Nanobody variants against ribosome-binding factor A

An asparagine on one helix of the target sits near the middle of this site, offering a polar amide between a partly hydrophobic helical face and the edge of a strand. The target is ribosome-binding factor A from Mycoplasmatota, and the binder is a nanobody. All structures and outcomes described here come from computational prediction and assessment of the interface, not from experiment.

Target sequence: MNKIQLQKKEKELMLNLSRIINDQVYKLKDTLVTVRDLRLSPSLDQAIVYVTFLDHENVNLEKLNSVKGFLKTELSQILPWRKIPNLIFKIDEVAKSAERIDRILDEIKKAE

Starting nanobody: QVQLQESGGGLVQAGGSLRLSCTASGRTSSIKVMGWFRQAPGKDREFVAAILWSSGSTDNAGSVKGRFTISRDNAKNTVYLQMNSLKPEDTAVYYCAAQPGLVIGMEELYDYWGQGTQVTVSS

Backbone model:
Amino acid sequence: MNKIQLQKKEKELMLNLSRIINDQVYKLKDTLVTVRDLRLSPSLDQAIVYVTFLDHENVNLEKLNSVKGFLKTELSQILPWRKIPNLIFKIDEVAKSAERIDRILDEIKKAE
Amino acid sequence: QVQLQESGGGLVQAGGSLRLSCTASGRTSSIKVMGWFRQAPGKDREFVAAILWSSGSTDNAGSVKGRFTISRDNAKNTVYLQMNSLKPEDTAVYYCAAQPGLVIGMEELYDYWGQGTQVTVSS
Repeated sequence: MNKIQLQKKEKELMLNLSRIINDQVYKLKDTLVTVRDLRLSPSLDQAIVYVTFLDHENVNLEKLNSVKGFLKTELSQILPWRKIPNLIFKIDEVAKSAERIDRILDEIKKAE
Repeated sequence: QVQLQESGGGLVQAGGSLRLSCTASGRTSSIKVMGWFRQAPGKDREFVAAILWSSGSTDNAGSVKGRFTISRDNAKNTVYLQMNSLKPEDTAVYYCAAQPGLVIGMEELYDYWGQGTQVTVSS
């Protein structure tokens, strides 16, 4: 699969996965979720989904991981792909580190 | 159906402040998230900020973090975007948007959109 075709599939998967999470993952009903990036293996075996949560990130990450089989099944009903990848949810640590640094700088400024 | 009406746009000098408002009307009971997007000339529309209606929890794009604050008035079905320390690169049409879901950064997931209000930051 060439690079352009892979990137198109990553965007398609990201959009459809986000819609299913919005519509059908009731365990997350009281938190904001940001899907930051998705990396799809060219073989379609795995997709790593990078997310951030406003709060309670470990609990909410476990909620997503607990339903990844359901998410794969729902994706199989809407994507015309030869196979649907296994989903691996990870916290986007780059975005998280940048936010933490900004908070620390803001707290230092307030203390001055 | 949900109708969104923005107000508060205008011309402001760099370093200045502006507050945008967005009032929702119609069948608003299904809305869980309201937010703001913006589109500069010749660029794609980008996420600015969102607020969870039930708790008031918020999230902002990195480019505006610390300068922009989203807030709400539940009694008026209104969200606000307070924009401080404005820069020329903040010049854009600002759109209010609303959705029944919780995934906030993708414009494709927002079902309802306002008409947009122009913000122009001079200098």

Residues are numbered sequentially along each chain, without an antibody numbering scheme, and every mutation is in the nanobody. The asparagine is target N22. At the start it hydrogen bonds to the nanobody's Q99 and to the backbone of L102 and V103, all in CDR3. The backbones of L102 and I104 pair with target V33 in the strand. Further along CDR3, M106, E108 and L109 lie against the target helix from M14 to R19, while L52 of CDR2 rests on the target loop at D30 and L32. This design is the first baseline, and each variant is made from, and compared with, the baseline of the moment.

Variant 1. With S57H in CDR2 and V103S in CDR3, the design underperforms in silico by a wide margin. In the baseline, S57 only grazes target L32 and L54, whereas V103 sits against target I21 and N22. The variant has no reliable placement on the target, so its contacts cannot be read. Serine may remove useful hydrophobic surface at 103, but the histidine could also be responsible.

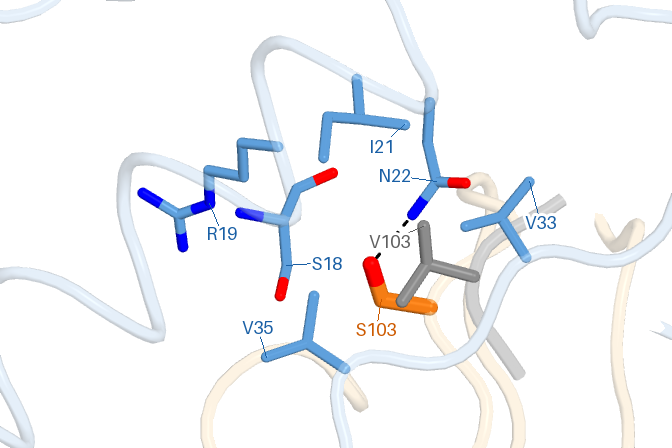
V103S near target S18, I21, N22 and V33, with the old side chain in gray, the new one in orange and target residues in blue. In every panel, a dashed line is a polar contact in that particular model; the text goes by what most predictions agree on, which may be fewer bonds.

Variant 2. Q99H, in CDR3, is predicted to bind worse. The glutamine hydrogen bonds to target N22, and with histidine the pose becomes uncertain. A flexible amide can donate and accept hydrogen bonds at several angles, and a rigid ring plausibly cannot reproduce that fit.

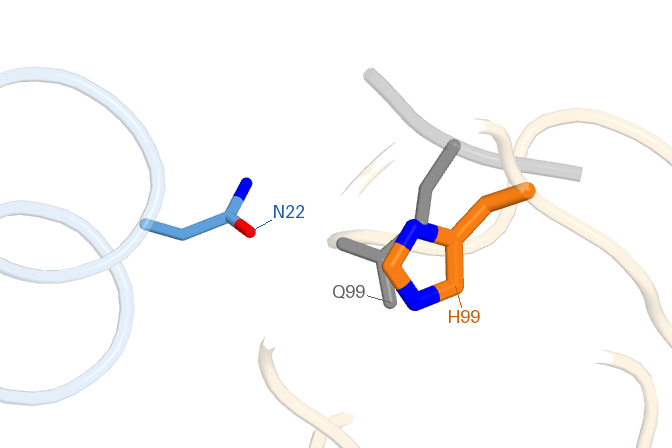
Q99H beside target N22.

Variant 3. G101D and L109V, both in CDR3, are together predicted to destabilize the complex severely. G101 lies at the fringe of target N22, and L109 covers target S18 and R19. No dependable pose emerges. Aspartate adds bulk and charge where there was no side chain, and valine shortens the reach toward the helix, so either could do harm.

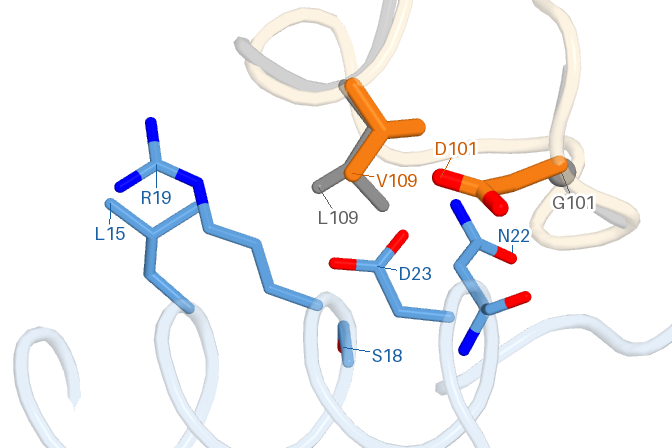
L109V and G101D laid onto the earlier design's pose, near target L15, S18, R19, N22 and D23.

Variant 4. K32R, in CDR1, outperforms the baseline in silico. The lysine makes no persistent contact, while the arginine just reaches target D30, and the nanobody's V103 gains contact with target V33. A long side chain ending in a broad positive group suits a nearby aspartate, although so light a touch explains the gain only tentatively. K32R is carried forward in the new baseline.

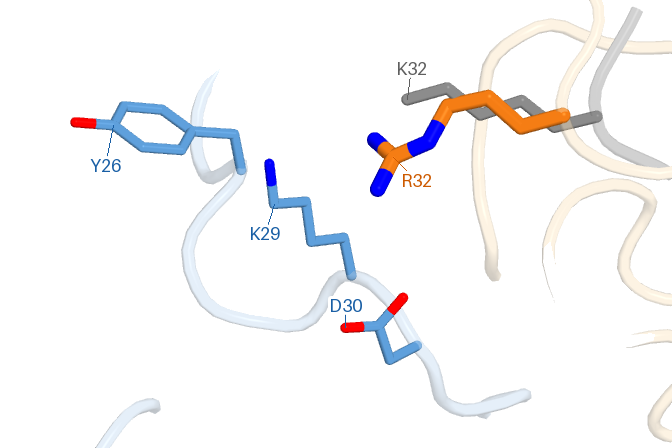
K32R near target Y26, K29 and D30.

Variant 5. When R32N in CDR1, A50D in CDR2 and L109F in CDR3 are combined, the modelled interface deteriorates sharply. The baseline has R32 close to target D30, A50 brushing target L32, and L109 on target S18 and R19. The variant cannot be placed with confidence. It gives up a positive charge, puts an acid beside a hydrophobic residue and brings a ring to the helix, and these effects cannot be separated.

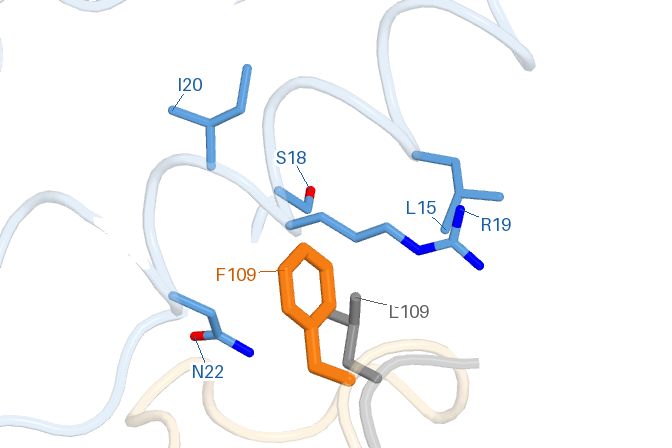
L109F laid onto the earlier design's pose, near target L15, S18, R19, I20 and N22.

Variant 6. L52I, in CDR2, is predicted to bind much worse. The leucine nestles against target D30, T31 and L32, and its isomer leaves the complex without a trustworthy pose. Isoleucine is similarly hydrophobic but branches next to the backbone, which suggests that shape matters at this position.

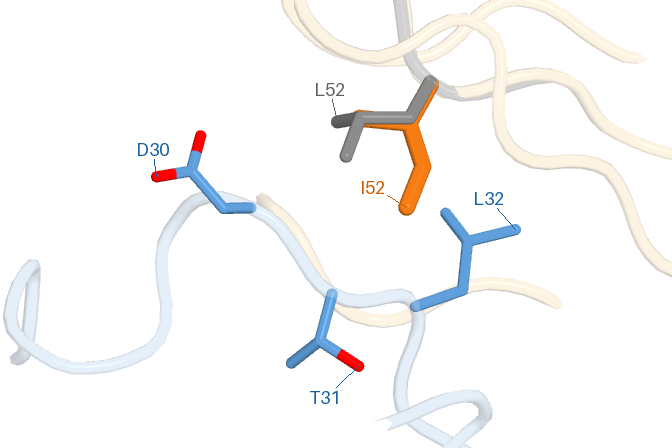
L52I laid onto the earlier design's pose, beside target D30, T31 and L32.

Variant 7. G101A, in CDR3, underperforms heavily in silico. The glycine has only marginal contact with target N22, yet adding a methyl group is enough to leave the binding mode unresolved. There may be no room for a side chain, or the loop may need a backbone conformation that glycine adopts most easily. Either reading also fits variant 3.

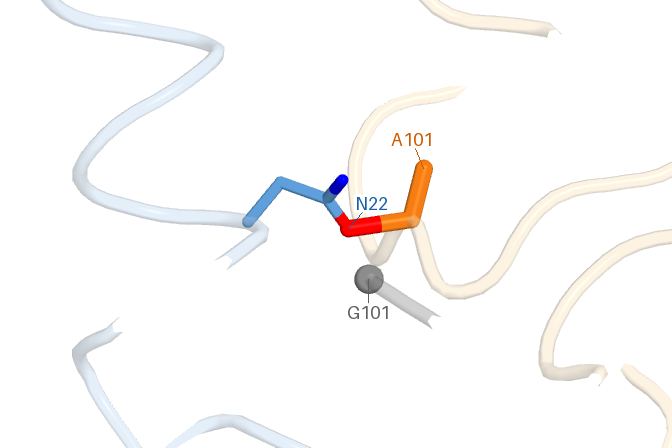
G101A beside target N22.

Variant 8. L52N, in CDR2, is predicted to destabilize the complex. The asparagine stays against target L32 and hydrogen bonds to the backbone of target K29 and T31, but the leucine's packing with D30 and T31 is gone. The nanobody's S55 now contacts target D30 and bonds to its backbone, and contact with target V33 passes from V103 to L102. The new hydrogen bonds apparently do not repay the lost fit, perhaps because polar groups must shed water to form them. Asparagine branches at the same atom as leucine, which may be why it retains a pose where isoleucine does not.

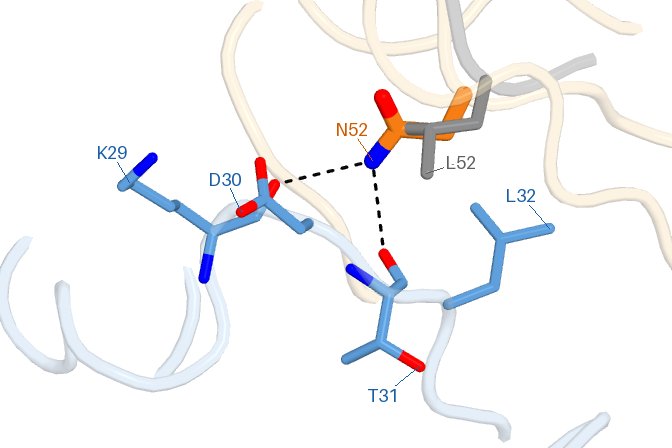
L52N among target K29, D30, T31 and L32.

Variant 9. The modelled interface deteriorates with S57P in CDR2 plus L102S and M106E in CDR3. P57 settles against target L54, which the serine only skimmed. S102 keeps the backbone bonds to target N22 and V33 and adds a hydrogen bond to the backbone of target L28. E106 loses the methionine's contact with target L15 and merely brushes M14, S18 and V35. Elsewhere in the nanobody, L109 gains target N22 and V103 loses target V33. A carboxylate on a largely hydrophobic patch is a plausible cause, though it is not tested alone.

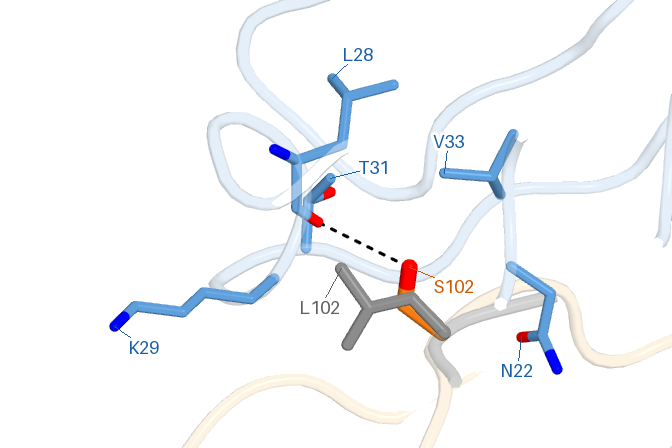
L102S near target N22, L28, K29, T31 and V33.

Variant 10. S57T in CDR2, with G101A and L102N in CDR3, is predicted to bind far worse. In the baseline, S57 is peripheral, G101 is close to target N22, and the L102 backbone bonds to target N22 and V33. None of this can be followed in the variant, whose pose is unreliable. G101A has a similar effect by itself, so little can be concluded about the other mutations.

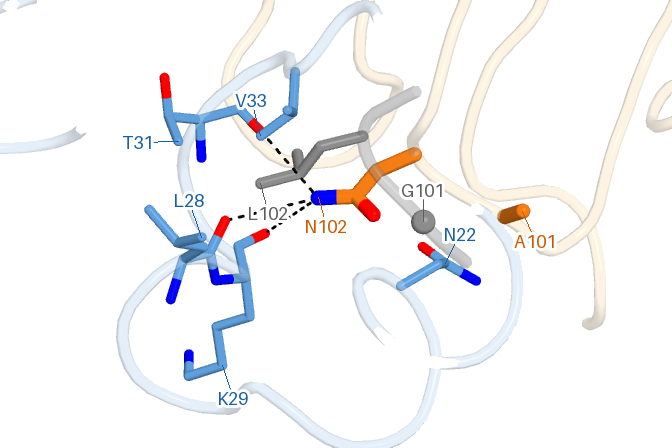
L102N and G101A near target N22, L28, K29, T31 and V33.

Variant 11. P100G and G105Q, both in CDR3, perform about level with the baseline in silico. Position 100 makes no lasting target contact as either proline or glycine. Q105 lies along target T34 and V35 and hydrogen bonds to the V35 backbone, where the glycine had no stable contact. The strand evidently accommodates a glutamine, but the contacts do not explain the lack of a net gain. Extra flexibility at 100 might offset it. The baseline is unchanged.

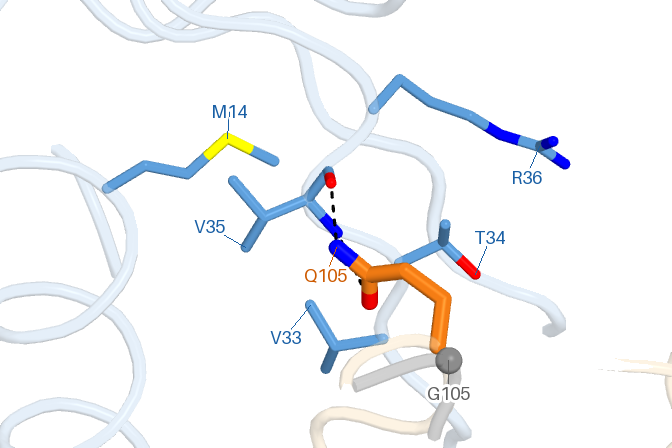
G105Q near target M14, V33, T34, V35 and R36.

Variant 12. With the CDR3 mutations G101S and L109F, the modelled interface deteriorates greatly. The baseline's G101 approaches target N22 and its L109 lies on target S18 and R19, but the variant finds no well-defined position. Aspartate, alanine and serine at 101 have now all accompanied large losses. Phenylalanine at 109 appears only alongside other mutations, so its own cost is unknown.

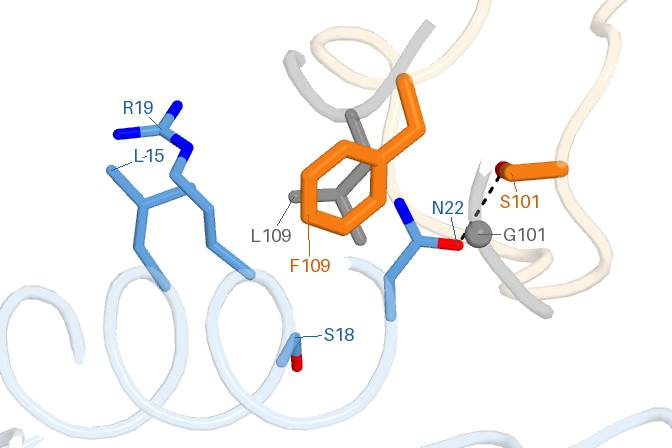
L109F and G101S near target L15, S18, R19 and N22.

Variant 13. L102I and I104Y, in CDR3, are predicted to bind worse. Both positions keep their backbone pairing with target V33. I102 adds packing with target L28 and V33, while Y104 extends from target L32 to V33 and T34 and hydrogen bonds to T34. These richer contacts do not account for the loss. Strain from an early branch at 102 or a large ring at 104 is possible.

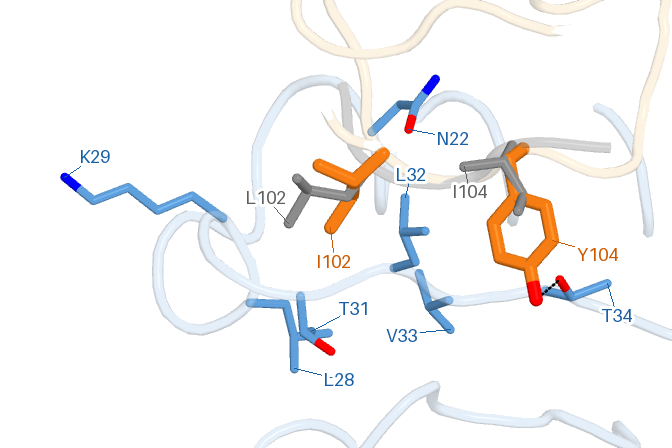
L102I and I104Y near target N22, L28, L32, V33 and T34.

Variant 14. R32Y in CDR1 and T58Y in CDR2 underperform in silico. Y32 leans on target K29 and hydrogen bonds to its backbone, replacing the arginine's approach to target D30. Y58 stays as marginal to target L32 and L54 as the threonine, and the nanobody's L52 loses target T31. Removing the positive charge near D30 may contribute, as may the disturbed packing of CDR2.

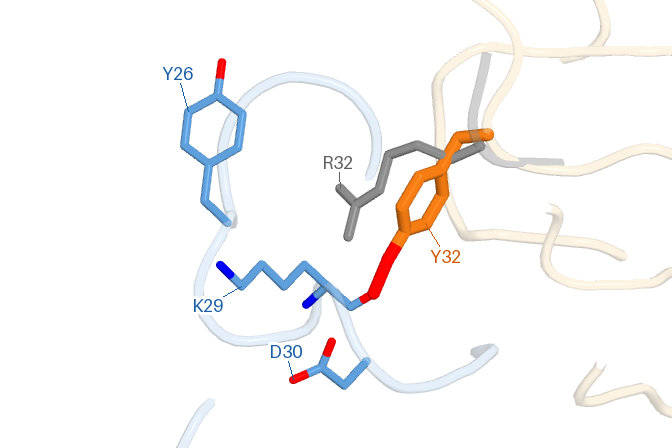
R32Y near target Y26, K29 and D30.

Variant 15. P100G, G105Q and M106F, all in CDR3, are predicted to stabilize the complex substantially. G100 and Q105 behave as in variant 11, with the glutamine along target T34 and V35. Where the baseline methionine rests on target L15 alone, F106 spans M14, L15 and S18, and the nanobody's V103 also gains target S18. Since variant 11 is neutral and differs only at 106, the gain can be assigned to M106F in this background. A broad, rigid ring probably covers the hydrophobic helix surface better than a flexible chain. All three mutations enter the baseline, which also shows an R32 salt bridge and an S54 hydrogen bond to target D30.

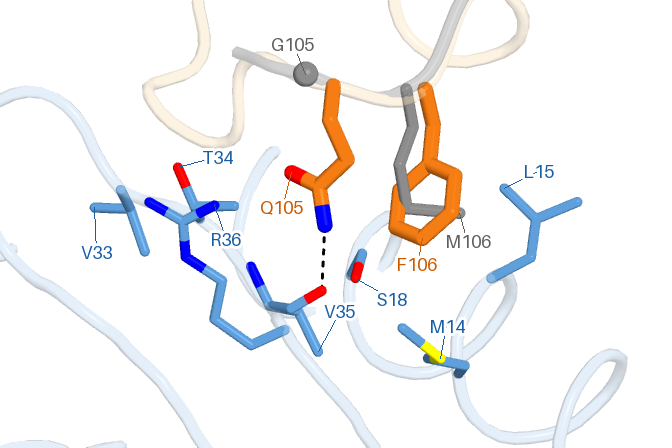
M106F and G105Q near target M14, L15, S18, T34, V35 and R36.

Variant 16. The CDR2 mutations L52M, S54R and S57W underperform drastically in silico. They replace the leucine against target D30, T31 and L32, the serine bonded to target D30, and a serine at the rim. No credible pose remains. Arginine might seem a match for D30, but reshaping this much of the loop may crowd the interface, and no single mutation can be blamed.

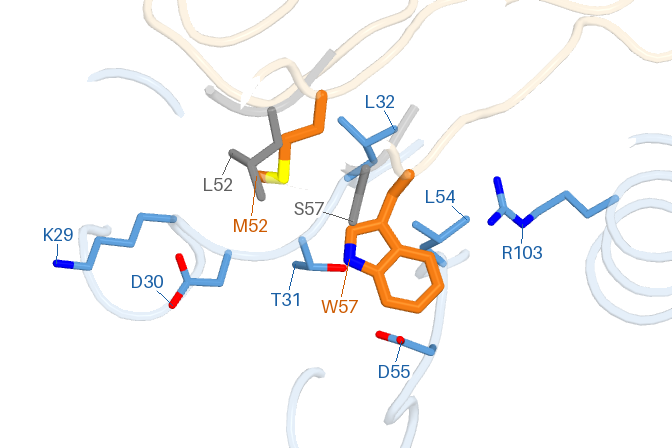
L52M and S57W near target D30, T31, L32, L54 and D55.

Variant 17. S57M, in CDR2, leaves predicted binding essentially unchanged. The methionine lies against target T31, L32, L54 and D55, where serine makes glancing contact at most. The nanobody's D59 gains target L54 and its K65 forms a salt bridge with target E99, but the bridge from R32 to target D30 is lost. Gains on one side seem to cancel the loss on the other, and the mutation is not retained.

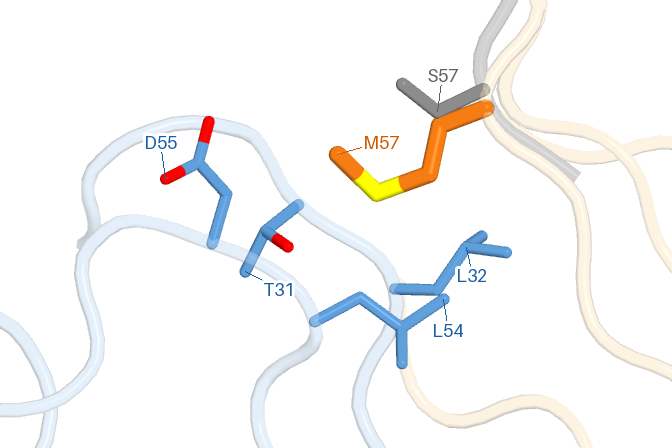
S57M among target T31, L32, L54 and D55.

Variant 18. L102S and F106L, in CDR3, are predicted to destabilize the complex strongly. S102 preserves the backbone bonds to target N22 and V33 but loses the leucine's packing with target L28 and V33. L106 reaches only target L15, giving up M14 and S18. The nanobody's S54 also loses its bond to target D30, while R32 gains target K29 and V103 gains target I21. Reduced hydrophobic coverage is the likely explanation, consistent with variants 9 and 15, though the share of each mutation is unknown.

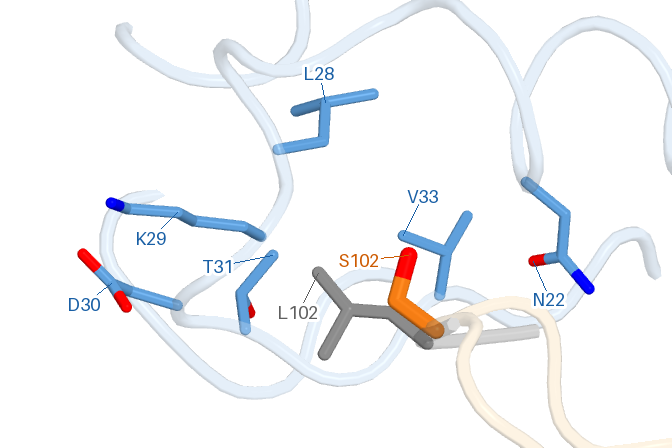
L102S near target N22, L28, K29, D30, T31 and V33.

Variant 19. With T58S in CDR2 and V103I in CDR3, the modelled interface improves. Position 58 remains at the edge of target L32 and L54. I103 keeps the valine's backbone bond to target N22 and its packing with S18, N22 and V33, and additionally reaches target I21 and V35. The extra carbon appears to fill space between helix and strand, making V103I the likelier contributor, although it is not isolated. Both mutations are kept.

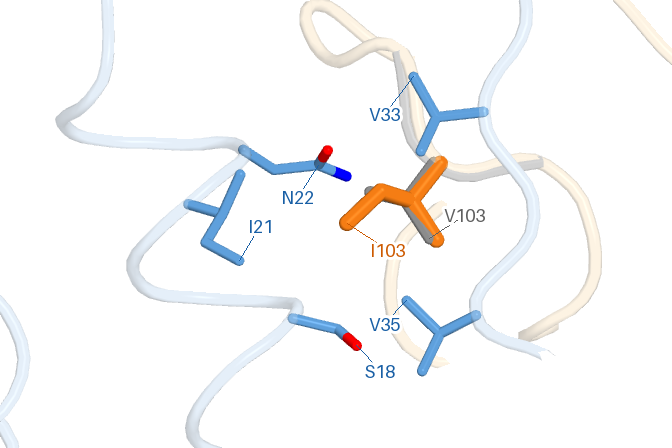
V103I among target S18, I21, N22, V33 and V35.

Variant 19 is the best design overall. It carries K32R, T58S, P100G, V103I, G105Q and M106F, has a confidently modelled interface, and is predicted to bind far better than the starting nanobody.

Final nanobody: QVQLQESGGGLVQAGGSLRLSCTASGRTSSIRVMGWFRQAPGKDREFVAAILWSSGSSDNAGSVKGRFTISRDNAKNTVYLQMNSLKPEDTAVYYCAAQGGLIIQFEELYDYWGQGTQVTVSS

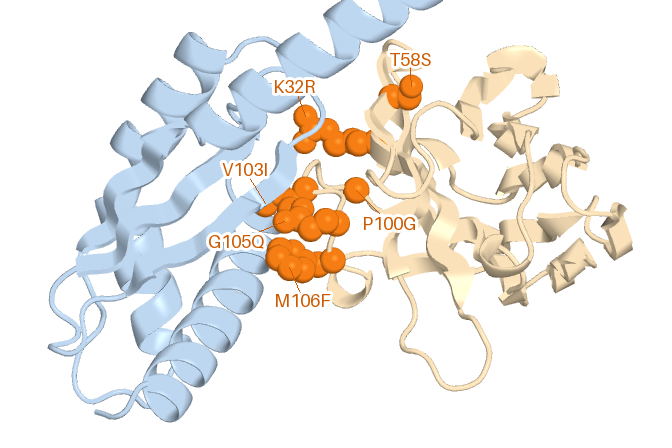
The whole final complex, with the target in pale blue, the nanobody in pale orange and side chains that differ from the start as orange spheres.

The predictions favor a binder whose CDR3 pairs with target V33 through the backbone at 102 and 104, and meets target N22 with Q99 and the backbone at 102 and 103. Glycine is favored at 101. Around these polar contacts, the preferred side chains are hydrophobic and closely fitted: an aromatic ring at 106 over target M14, L15 and S18, and isoleucine at 103 between helix and strand. L102, I104 and L109 are best left in place, although their replacements are tested only in combinations. At the target loop from D30 to L32, the models favor leucine at 52 and arginine at 32, with S54 also bonding to D30. Glutamine at 105 and methionine at 57 fit without a demonstrated benefit, and the nanobody's D59 remains near the like charge of target E99, an untested weak point.

The predictions argue against a side chain at 101, histidine at 99, and early branching or a polar replacement at 52. Less directly, they disfavor small or polar substitutes at 102, 103 and 106. Added hydrogen bonds alone do not bring a predicted gain here, and the largest improvement comes from covering the hydrophobic face of the helix while keeping the backbone pairing intact.